# Reading a minibinder's interface with a CBS domain protein

A lone tryptophan sat in a loop beside the binding site of the target, a CBS domain protein from Solirubrobacter. Next to it, helices presented a mixture of nonpolar side chains and arginines to an 84-residue minibinder. All structures and binding effects described here were computed from modelled interfaces, and none was measured.

Target sequence: MLVGEVMTEGAVTASPDTSVREVAGLMRSRNVGSVVLVAVDGRPVGFITDRDIVLSVVAQGRPWDDRAAEHASSPVIRAEPDMEVEEATQRMVRHGVRRLVVVEGGVVQGVVTLDDLSSRGLEPELSARVTRAALPALG

Starting binder sequence: SPNDGPPTKAQLQTFRDAEKVIAALKKALKDHEEKGIPLTIFWDPDFMSAWFKVAFLLYIIGSTEAKAYYDEIAALEQEIIKLQ

In silico complex, binder last:
């Protein structure tokens, strides 16, 4: 089973210069918990989540007009559409993340999440390993 | 203040949702202080999603009342962060 078969196609994207306020608006209107920051050529340069916003903007009293890139994770942990889902899971464990940005030819194709993998019959022990590995990164 | 007119029905719902977020944060702190329960609320993705939605909507409303809810949530969050 390949990442391209289980991923969420058509990642919500924004430029790195997009404000946190505008990114939050995209998250709400598109009903997503994350946005990929992309260069003009489509290359991923950052990854920002609703958790990033509440922990770094709200909690720290930062302006919602800050550039989203200031609050995004970098480098972006990537997958490829032809990657096996077991390798994607192992990459999530290795990097302590619950999401990978799917890239082909240097261009963002989508996002694969732990939930995507679990809904396709990911072994429960592998899902638990990803959750355990991600706990310090979430804190 | 340009946003201090009477709240709309949607804004009143946001304020009720903010009260739920505040209650959850206060409960987590109280349980930690009284029972020694670990402060793990920031690792609950459902809570984090709800909190994000409320914080964003309060910011958009921007009224004096909305800012009061926003500031209370932020202060409770900071209190939890300092205890971790």
């Amino acid at each position: 089973m390949l990442v391209g078969e289980v991923m969420t196609e058509g990642a919500v994207t924004a430029s790195p210069d997009t404000s946190v306020r505008e990114v939050a608006g995209l998250m709400r209107s598109r009903n997503v918990g994350s946005v990929v920051l992309v260069a003009v050529d489509g290359r991923p340069v950052g990854f920002i989540t609703d958790r990033d916003i509440v922990l770094s903007v709200v909690a720290q009293g930062r302006p919602w007009d800050d550039r989203a890139a200031e609050h995004a994770s970098s480098p972006v942990i990537r997958a490829e559409p032809d990657m096996e889902v077991e390798e994607a899971t192992q990459r999530m464990v290795r990097h302590g993340v619950r999401r990978l940005v799917v890239v082909e030819g240097g261009v963002v194709q989508g996002v694969v999440t732990l939930d995507d993998l679990s809904s396709r019959g990911l072994e429960p022990e592998l899902s638990a390993r990803v959750t355990r590995a991600a706990l310090p990164a979430l804190g | 203040s340009p946003n201090d007119g009477p709240p709309t029905k949607a804004q009143l719902q946001t304020f009720r949702d903010a009260e739920k977020v505040i209650a959850a944060l206060k409960k987590a702190l109280k349980d930690h202080e009284e029972k020694g329960i670990p402060l793990t609320i920031f690792w609950d993705p459902d809570f984090m999603s709800a909190w994000f939605k409320v914080a964003f909507l309060l910011y958009i409303i921007g009224s004096t009342e909305a800012k009061a809810y926003y500031d209370e949530i932020a202060a409770l969050e900071q209190e939890i962060i300092k205890l971790q």

In the starting model, that tryptophan, target W64, was met by binder F56 and Y59 from helix 2 and Y70 from helix 3. Binder F52 lay among target A24, M27, D50, I53 and V54, while a binder loop carrying F42 and W43 reached target R51, L55, L135 and L138. Each variant was built from and compared with the best design so far, called the reference, which at first was the starting design.

## Variant 1: F56K

For this binder, F56K was predicted to hinder binding severely. The phenylalanine in helix 2 had rested against target A24, G25, R28 and W64, and with lysine there the binder could not be placed reliably. A flat ring can cover the shallow surface that alanine and glycine leave on a helix, and a flexible, charged chain probably could not replace it. The edit was dropped.

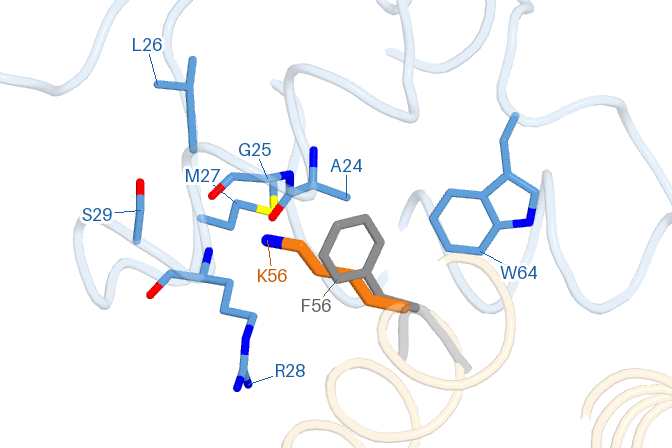
Binder edit F56K, with the old side chain in gray, the new one in orange, and target residues including A24, G25, R28 and W64 in blue. Only one of the repeated predictions is pictured each time, with dashes for its possible hydrogen bonds; the text counts only contacts that most of the models share.

## Variant 2: Q11E, Q13K and A24K

The predicted effect of Q11E, Q13K and A24K on binding was strongly unfavorable. All three positions lay in binder helix 1 and had made no lasting contact with the target, yet the variant had no dependable binding pose. The contacts did not explain this result, and the starting design remained the reference.

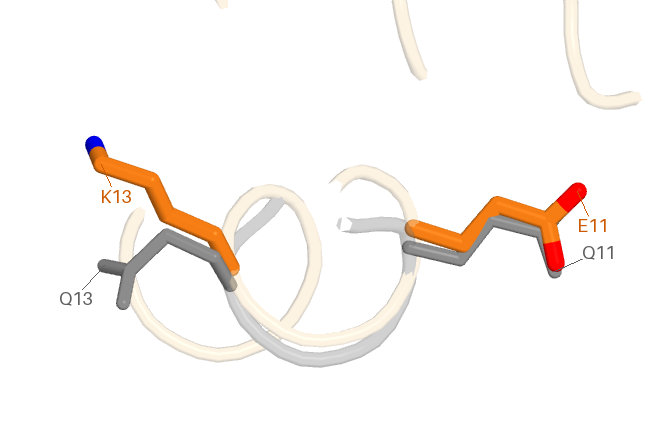
Binder edits Q11E and Q13K, with no target residue near enough to be drawn.

## Variant 3: W43D, Y59N, E77F and I81Y

With W43D, Y59N, E77F and I81Y, the complex was expected to form more readily. In the binder loop, D43 gave up the tryptophan's contacts with target L135 and L138. Binder N59 stayed against target W64 and hydrogen-bonded to R21, where tyrosine had simply leaned on it. In helix 3, F77 traded a hydrogen bond to the backbone of target A59 for nonpolar contact with L55 and A59, and binder Y81 reached target L138.

Covering more nonpolar surface with helix 3 may have outweighed the loss in the loop, although this comparison could not single out one edit. All four were carried into the new reference.

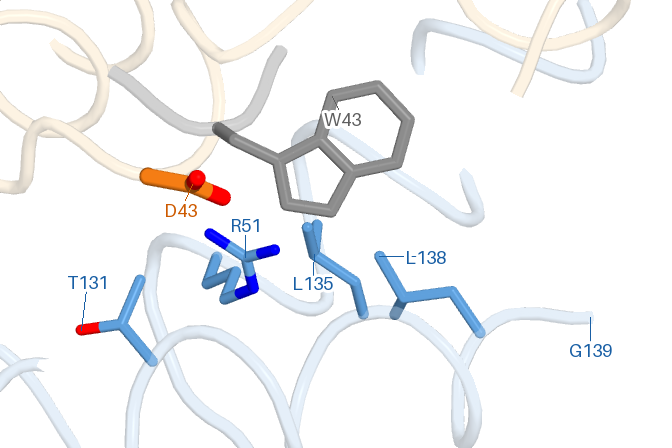
Binder edit W43D, shown with target R51, T131, L135, L138 and G139.

## Variant 4: S49Y, W51Y, N59W and Q78S

Together, S49Y, W51Y, N59W and Q78S were predicted to hinder binding greatly. Binder S49 had lacked a steady partner, but W51 had touched target V54, N59 had hydrogen-bonded to target R21, and Q78 to the backbone of target A59. No trustworthy pose emerged afterward. Added bulk on helix 2 or lost hydrogen bonds could have been responsible, and the set was discarded.

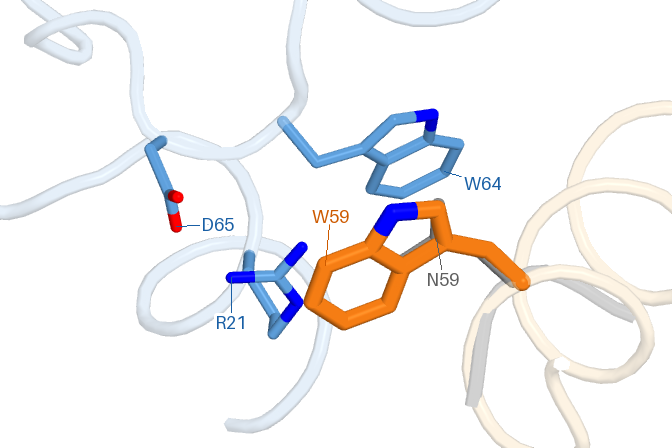
Binder edit N59W, shown with target R21, W64 and D65.

## Variant 5: F77E

The computed effect of F77E on binding was strongly unfavorable. Restoring glutamate removed the helix 3 ring that had covered target L55 and A59, and the binder's placement became uncertain. Leucine and alanine side chains offer nothing to compensate a partly buried charge, which may explain the preference for phenylalanine. The reference kept F77.

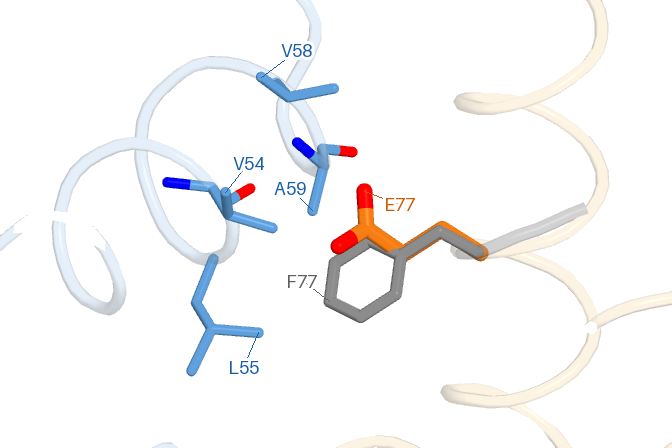
Binder edit F77E, shown with target V54, L55, V58 and A59.

## Variant 6: D43Y, N59Y and Y81I

After D43Y, N59Y and Y81I, the complex was predicted to form more readily. Binder Y43 lay against target A134, L135 and L138 and hydrogen-bonded to the L135 backbone, whereas aspartate had found no steady partner. The other edits restored starting residues: Y59 rested on target R21 and W64, and I81 left target L138 and only grazed A59.

Elsewhere, binder K53 no longer crowded the like-charged target R28, which binder L57 now touched. The loop contacts or the relief of repulsion might have contributed, but their shares could not be separated. This variant became the reference.

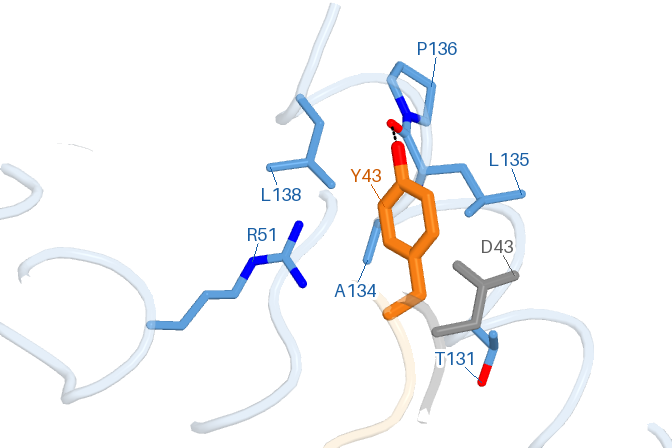
Binder edit D43Y, shown with target residues including R51, A134, L135 and L138.

## Variant 7: F77E

In this updated binder, F77E was again predicted to hinder binding severely. Without the ring against target L55 and A59, no reliable pose was found. The starting design had held a pose with E77, so glutamate was not impossible here, but two single-edit comparisons now favored phenylalanine. F77 stayed.

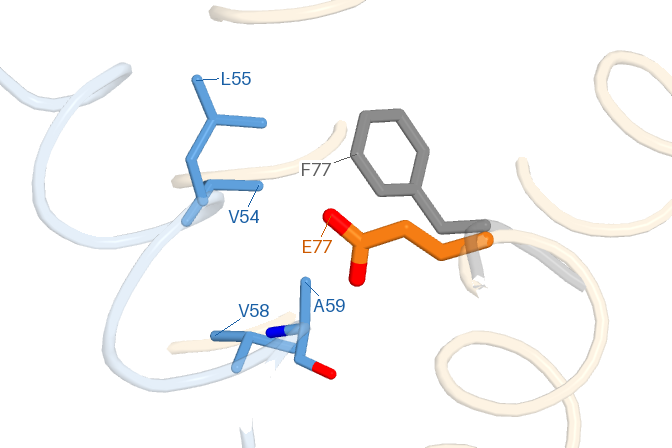
Binder edit F77E beside target V54, L55, V58 and A59.

## Variant 8: F56I

The modelled effect of F56I on binding was strongly unfavorable. Isoleucine still touched target A24, R28 and W64 but missed G25. The binder loop also rearranged its contacts, with F42 losing its backbone hydrogen bond to target R51 and Y43 gaining a hydrogen bond to that arginine. Being nonpolar was apparently insufficient at position 56, perhaps because a branched chain cannot lie across glycine as a ring does. F56 was retained.

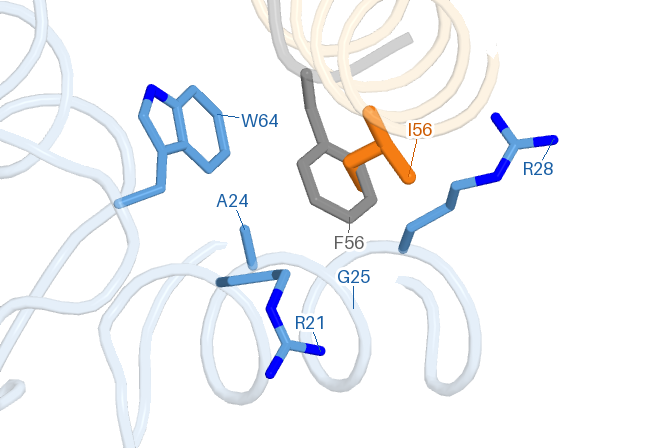
Binder edit F56I, shown with target R21, A24, G25, R28 and W64.

## Variant 9: W51A

With W51A, the complex was expected to form far more readily. The tryptophan in binder helix 2 had pressed against target V54, which alanine scarcely reached, and binder F52 also lost contact with that valine. Since no contact was gained, the contacts alone did not explain the improvement. One possibility is that the bulky indole had kept the rest of the interface from settling. W51A was carried into the new reference.

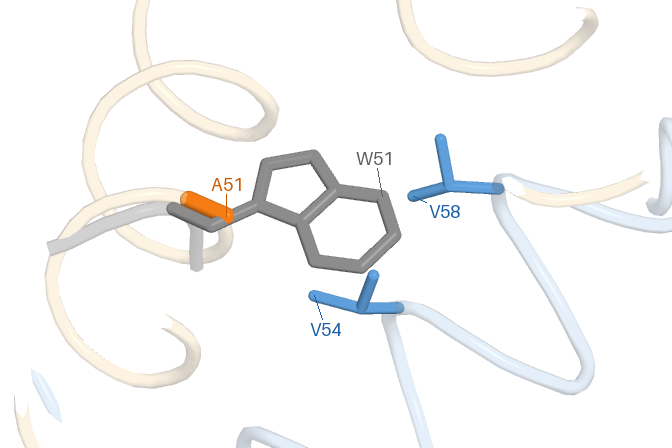
Binder edit W51A, shown with target V54 and V58.

## Variant 10: F42I, A74M and Q78F

For this binder, F42I, A74M and Q78F were predicted to hinder binding greatly. Binder F42 had touched target L55 and L138 and made a backbone hydrogen bond to R51. In helix 3, A74 had sat against target V58, while Q78 had only brushed target A59 and Q60. The variant could not be positioned with confidence, possibly because larger side chains crowded helix 3, and it was set aside.

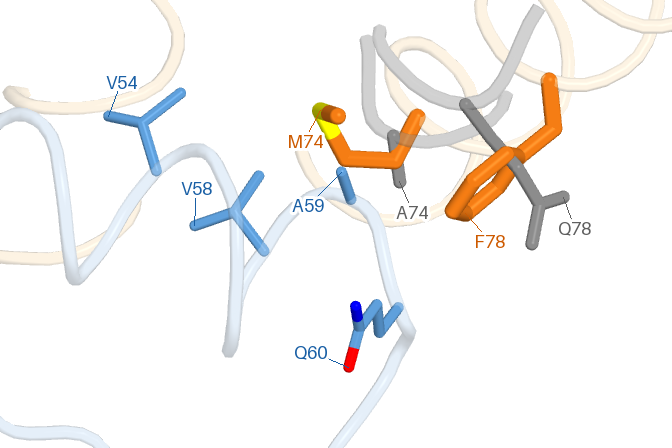
Binder edits A74M and Q78F, shown with target V54, V58, A59 and Q60.

## Variant 11: S49N, F52T, F56R and A74L

The predicted effect of S49N, F52T, F56R and A74L was strongly unfavorable, and no convincing pose remained. Binder S49 had skimmed target D50 and A74 had met target V58, while the two phenylalanines had covered the patch around target A24 and W64. Removing both rings and bringing a positive charge toward target R28 plausibly disrupted that patch. None of the edits was kept.

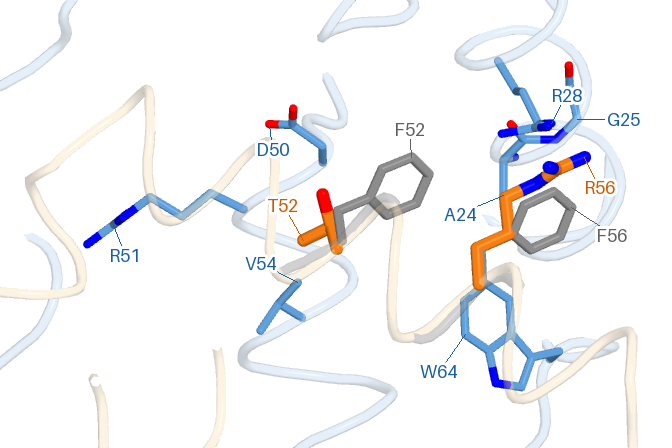
Binder edits F52T and F56R, shown with target residues including A24, R28, D50 and W64.

## Variant 12: F42M, A51P and A74Y

With F42M, A51P and A74Y, the complex was expected to form far less readily. Binder F42 had lain on target L55 and L138, A51 near target V54, and A74 against target V58. The new pose was too uncertain to read. Proline may have distorted helix 2, or tyrosine may have overfilled the space beside target V58. The reference was unchanged.

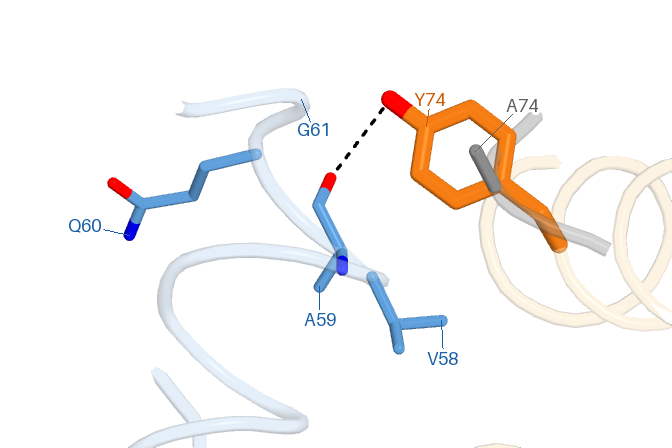
Binder edit A74Y, shown with target V58, A59, Q60 and G61.

## Variant 13: A51E, A55T, F56W and A74V

Together, A51E, A55T, F56W and A74V were predicted to hinder binding severely. Binder E51 reached target V54, T55 and V74 both stayed on target V58, and W56 kept the phenylalanine's partners. Their neighbors shifted, however: binder F52 gained target R28 and V54, while binder M48, L57 and Y70 lost target R51, R28 and V58, respectively. Binder K53 also approached the like charge of target R28. Enlarging four side chains at once may have spoiled a close fit, and the set was dropped.

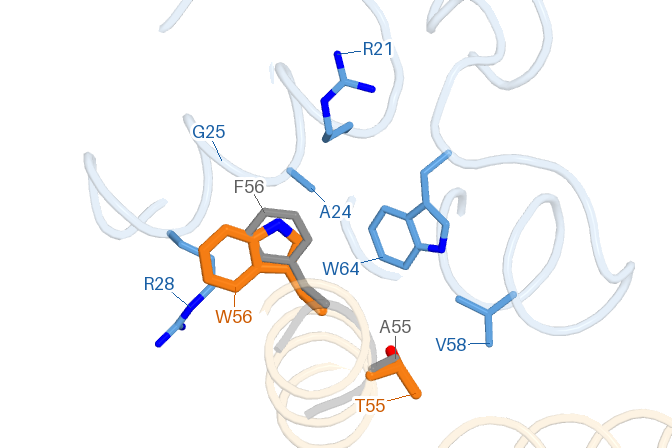
Binder edits F56W and A55T, shown with target residues including A24, R28, V58 and W64.

## Variant 14: F42L, Y43D and A51V

The computed effect of F42L, Y43D and A51V on binding was roughly null. Binder L42 lost contact with target L55 and L138 but kept the hydrogen bond to R51, which used the binder's backbone and needed no ring. Binder D43 touched only target L135, and V51 met target V54. The loop seemed tolerant of smaller side chains, though offsetting effects were possible. The edits were not carried forward.

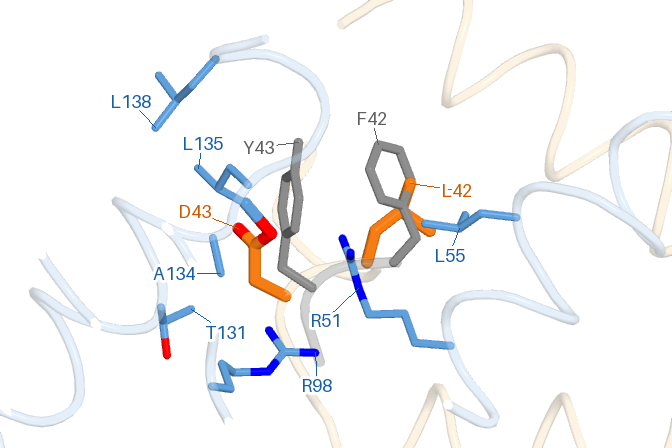
Binder edits Y43D and F42L, shown with target residues including R51, L55, L135 and L138.

## Variant 15: F42M, Y59D and Y70F

After F42M, Y59D and Y70F, the complex was predicted to form about as readily as before. Binder M42 retained only the backbone hydrogen bond to target R51. Binder F70, lacking a hydroxyl, lost its hydrogen bond to target W64 but still touched W64 and V58. Meanwhile, binder D59 hydrogen-bonded to that tryptophan and formed a salt bridge with target R21. These polar gains may have balanced the losses, and the reference stood.

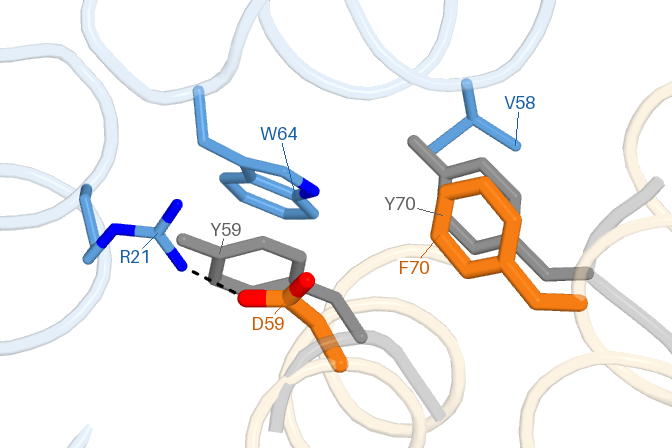
Binder edits Y70F and Y59D, shown with target R21, V58 and W64.

## Variant 16: M48D, F52D and Y59V

For this binder, M48D, F52D and Y59V were predicted to hinder binding greatly. Binder M48 had covered target R51, V54 and L55, F52 had nestled among target A24, M27, D50, I53 and W64, and Y59 had met target R21 and W64. No dependable pose survived. Two carboxylates facing largely nonpolar surface, one near the negative target D50, were a likely cause. The variant was discarded.

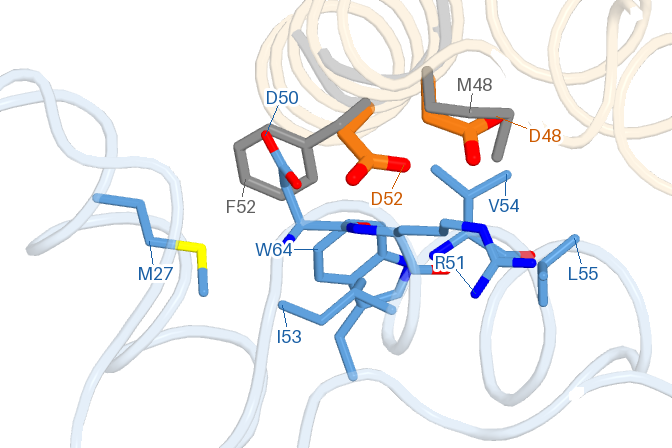
Binder edits F52D and M48D, shown with target residues including M27, D50, R51, I53 and L55.

## Variant 17: K27Q, Y43F and A74K

The modelled effect of K27Q, Y43F and A74K was essentially neutral. Position 27 in binder helix 1 had no steady partner before or after. Binder F43 kept target R51 and L135 and exchanged L138 for P136, while binder K74 touched target A59 in place of V58. Position 74 could therefore accept a long side chain, perhaps because lysine can bend toward solvent. The reference did not change.

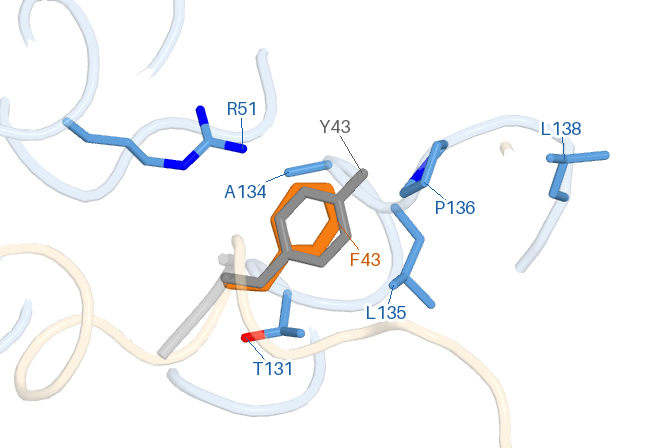
Binder edit Y43F, shown with target residues including R51, L135, P136 and L138.

## Variant 18: Y43D

With Y43D alone, the complex was expected to form about as readily. Aspartate kept contact with target L135 but gave up R51 and L138. The loop's tyrosine thus appeared dispensable in this reference, a reason for caution in crediting D43Y with the gain in variant 6. Y43 remained in place.

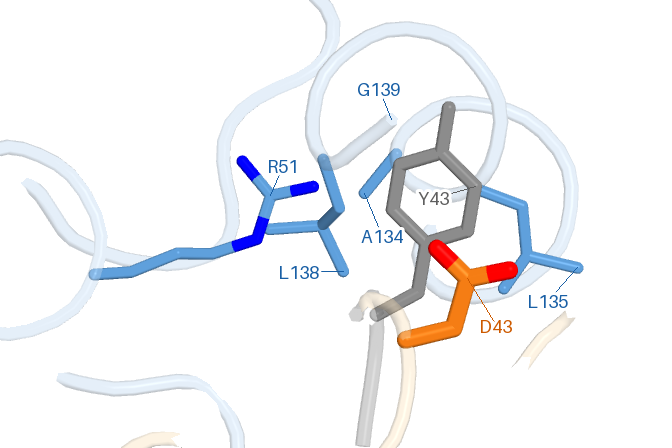
Binder edit Y43D, shown with target R51, A134, L135, L138 and G139.

## Variant 19: A51I, Y59M, A74T and Q78V

Together, A51I, Y59M, A74T and Q78V were predicted to hinder binding severely. The binder adopted a different pose, in which I51 had no steady partner and M59 touched target V20, A24 and I53 as well as R21 and W64. Binder T74 met target V58 and G61, and V78 made only glancing contacts. The wider reach of methionine probably reflected the displaced binder more than a better fit, and the edits were dropped.

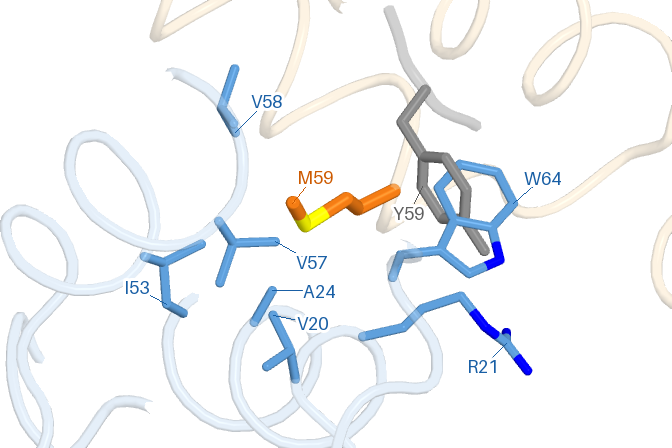
Binder edit Y59M, shown with target residues including V20, R21, A24, I53 and W64.

## The final design

The best design overall was variant 9, which differed from the start by W43Y, W51A and E77F. It was predicted to bind far better than the starting design, and its interface was modelled with confidence.

Final binder sequence: SPNDGPPTKAQLQTFRDAEKVIAALKKALKDHEEKGIPLTIFYDPDFMSAAFKVAFLLYIIGSTEAKAYYDEIAALFQEIIKLQ

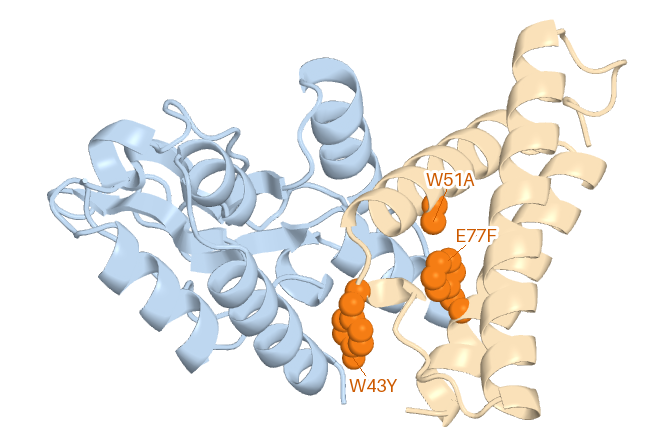
The whole final complex, with the target in pale blue, the binder in pale orange, and side chains that differ from the start as orange spheres.

## What this target wanted from a binder

The predictions favored phenylalanine at binder position 56, across target A24, G25, R28 and W64, and at position 77, against target V54, L55 and A59. They also favored alanine over tryptophan at position 51. Single edits supported these three preferences. Nonpolar M48 and F52 appeared to carry the interface too, although they were changed only in combinations. Binder A55, A74 and the ring of Y70 completed the cover over target V58.

The predictions allowed more freedom at binder loop positions 42 and 43, where the tolerated edits preserved the backbone hydrogen bond to target R51. Position 59, facing target R21 and W64, accepted tyrosine or, alongside other edits, asparagine or aspartate.

They argued against lysine or isoleucine at binder position 56, glutamate at 77, and combinations that put charge at 48 and 52 or enlarged several side chains around target V54 and V58. Overall, they favored well-placed rings with small neighbors over sheer bulk.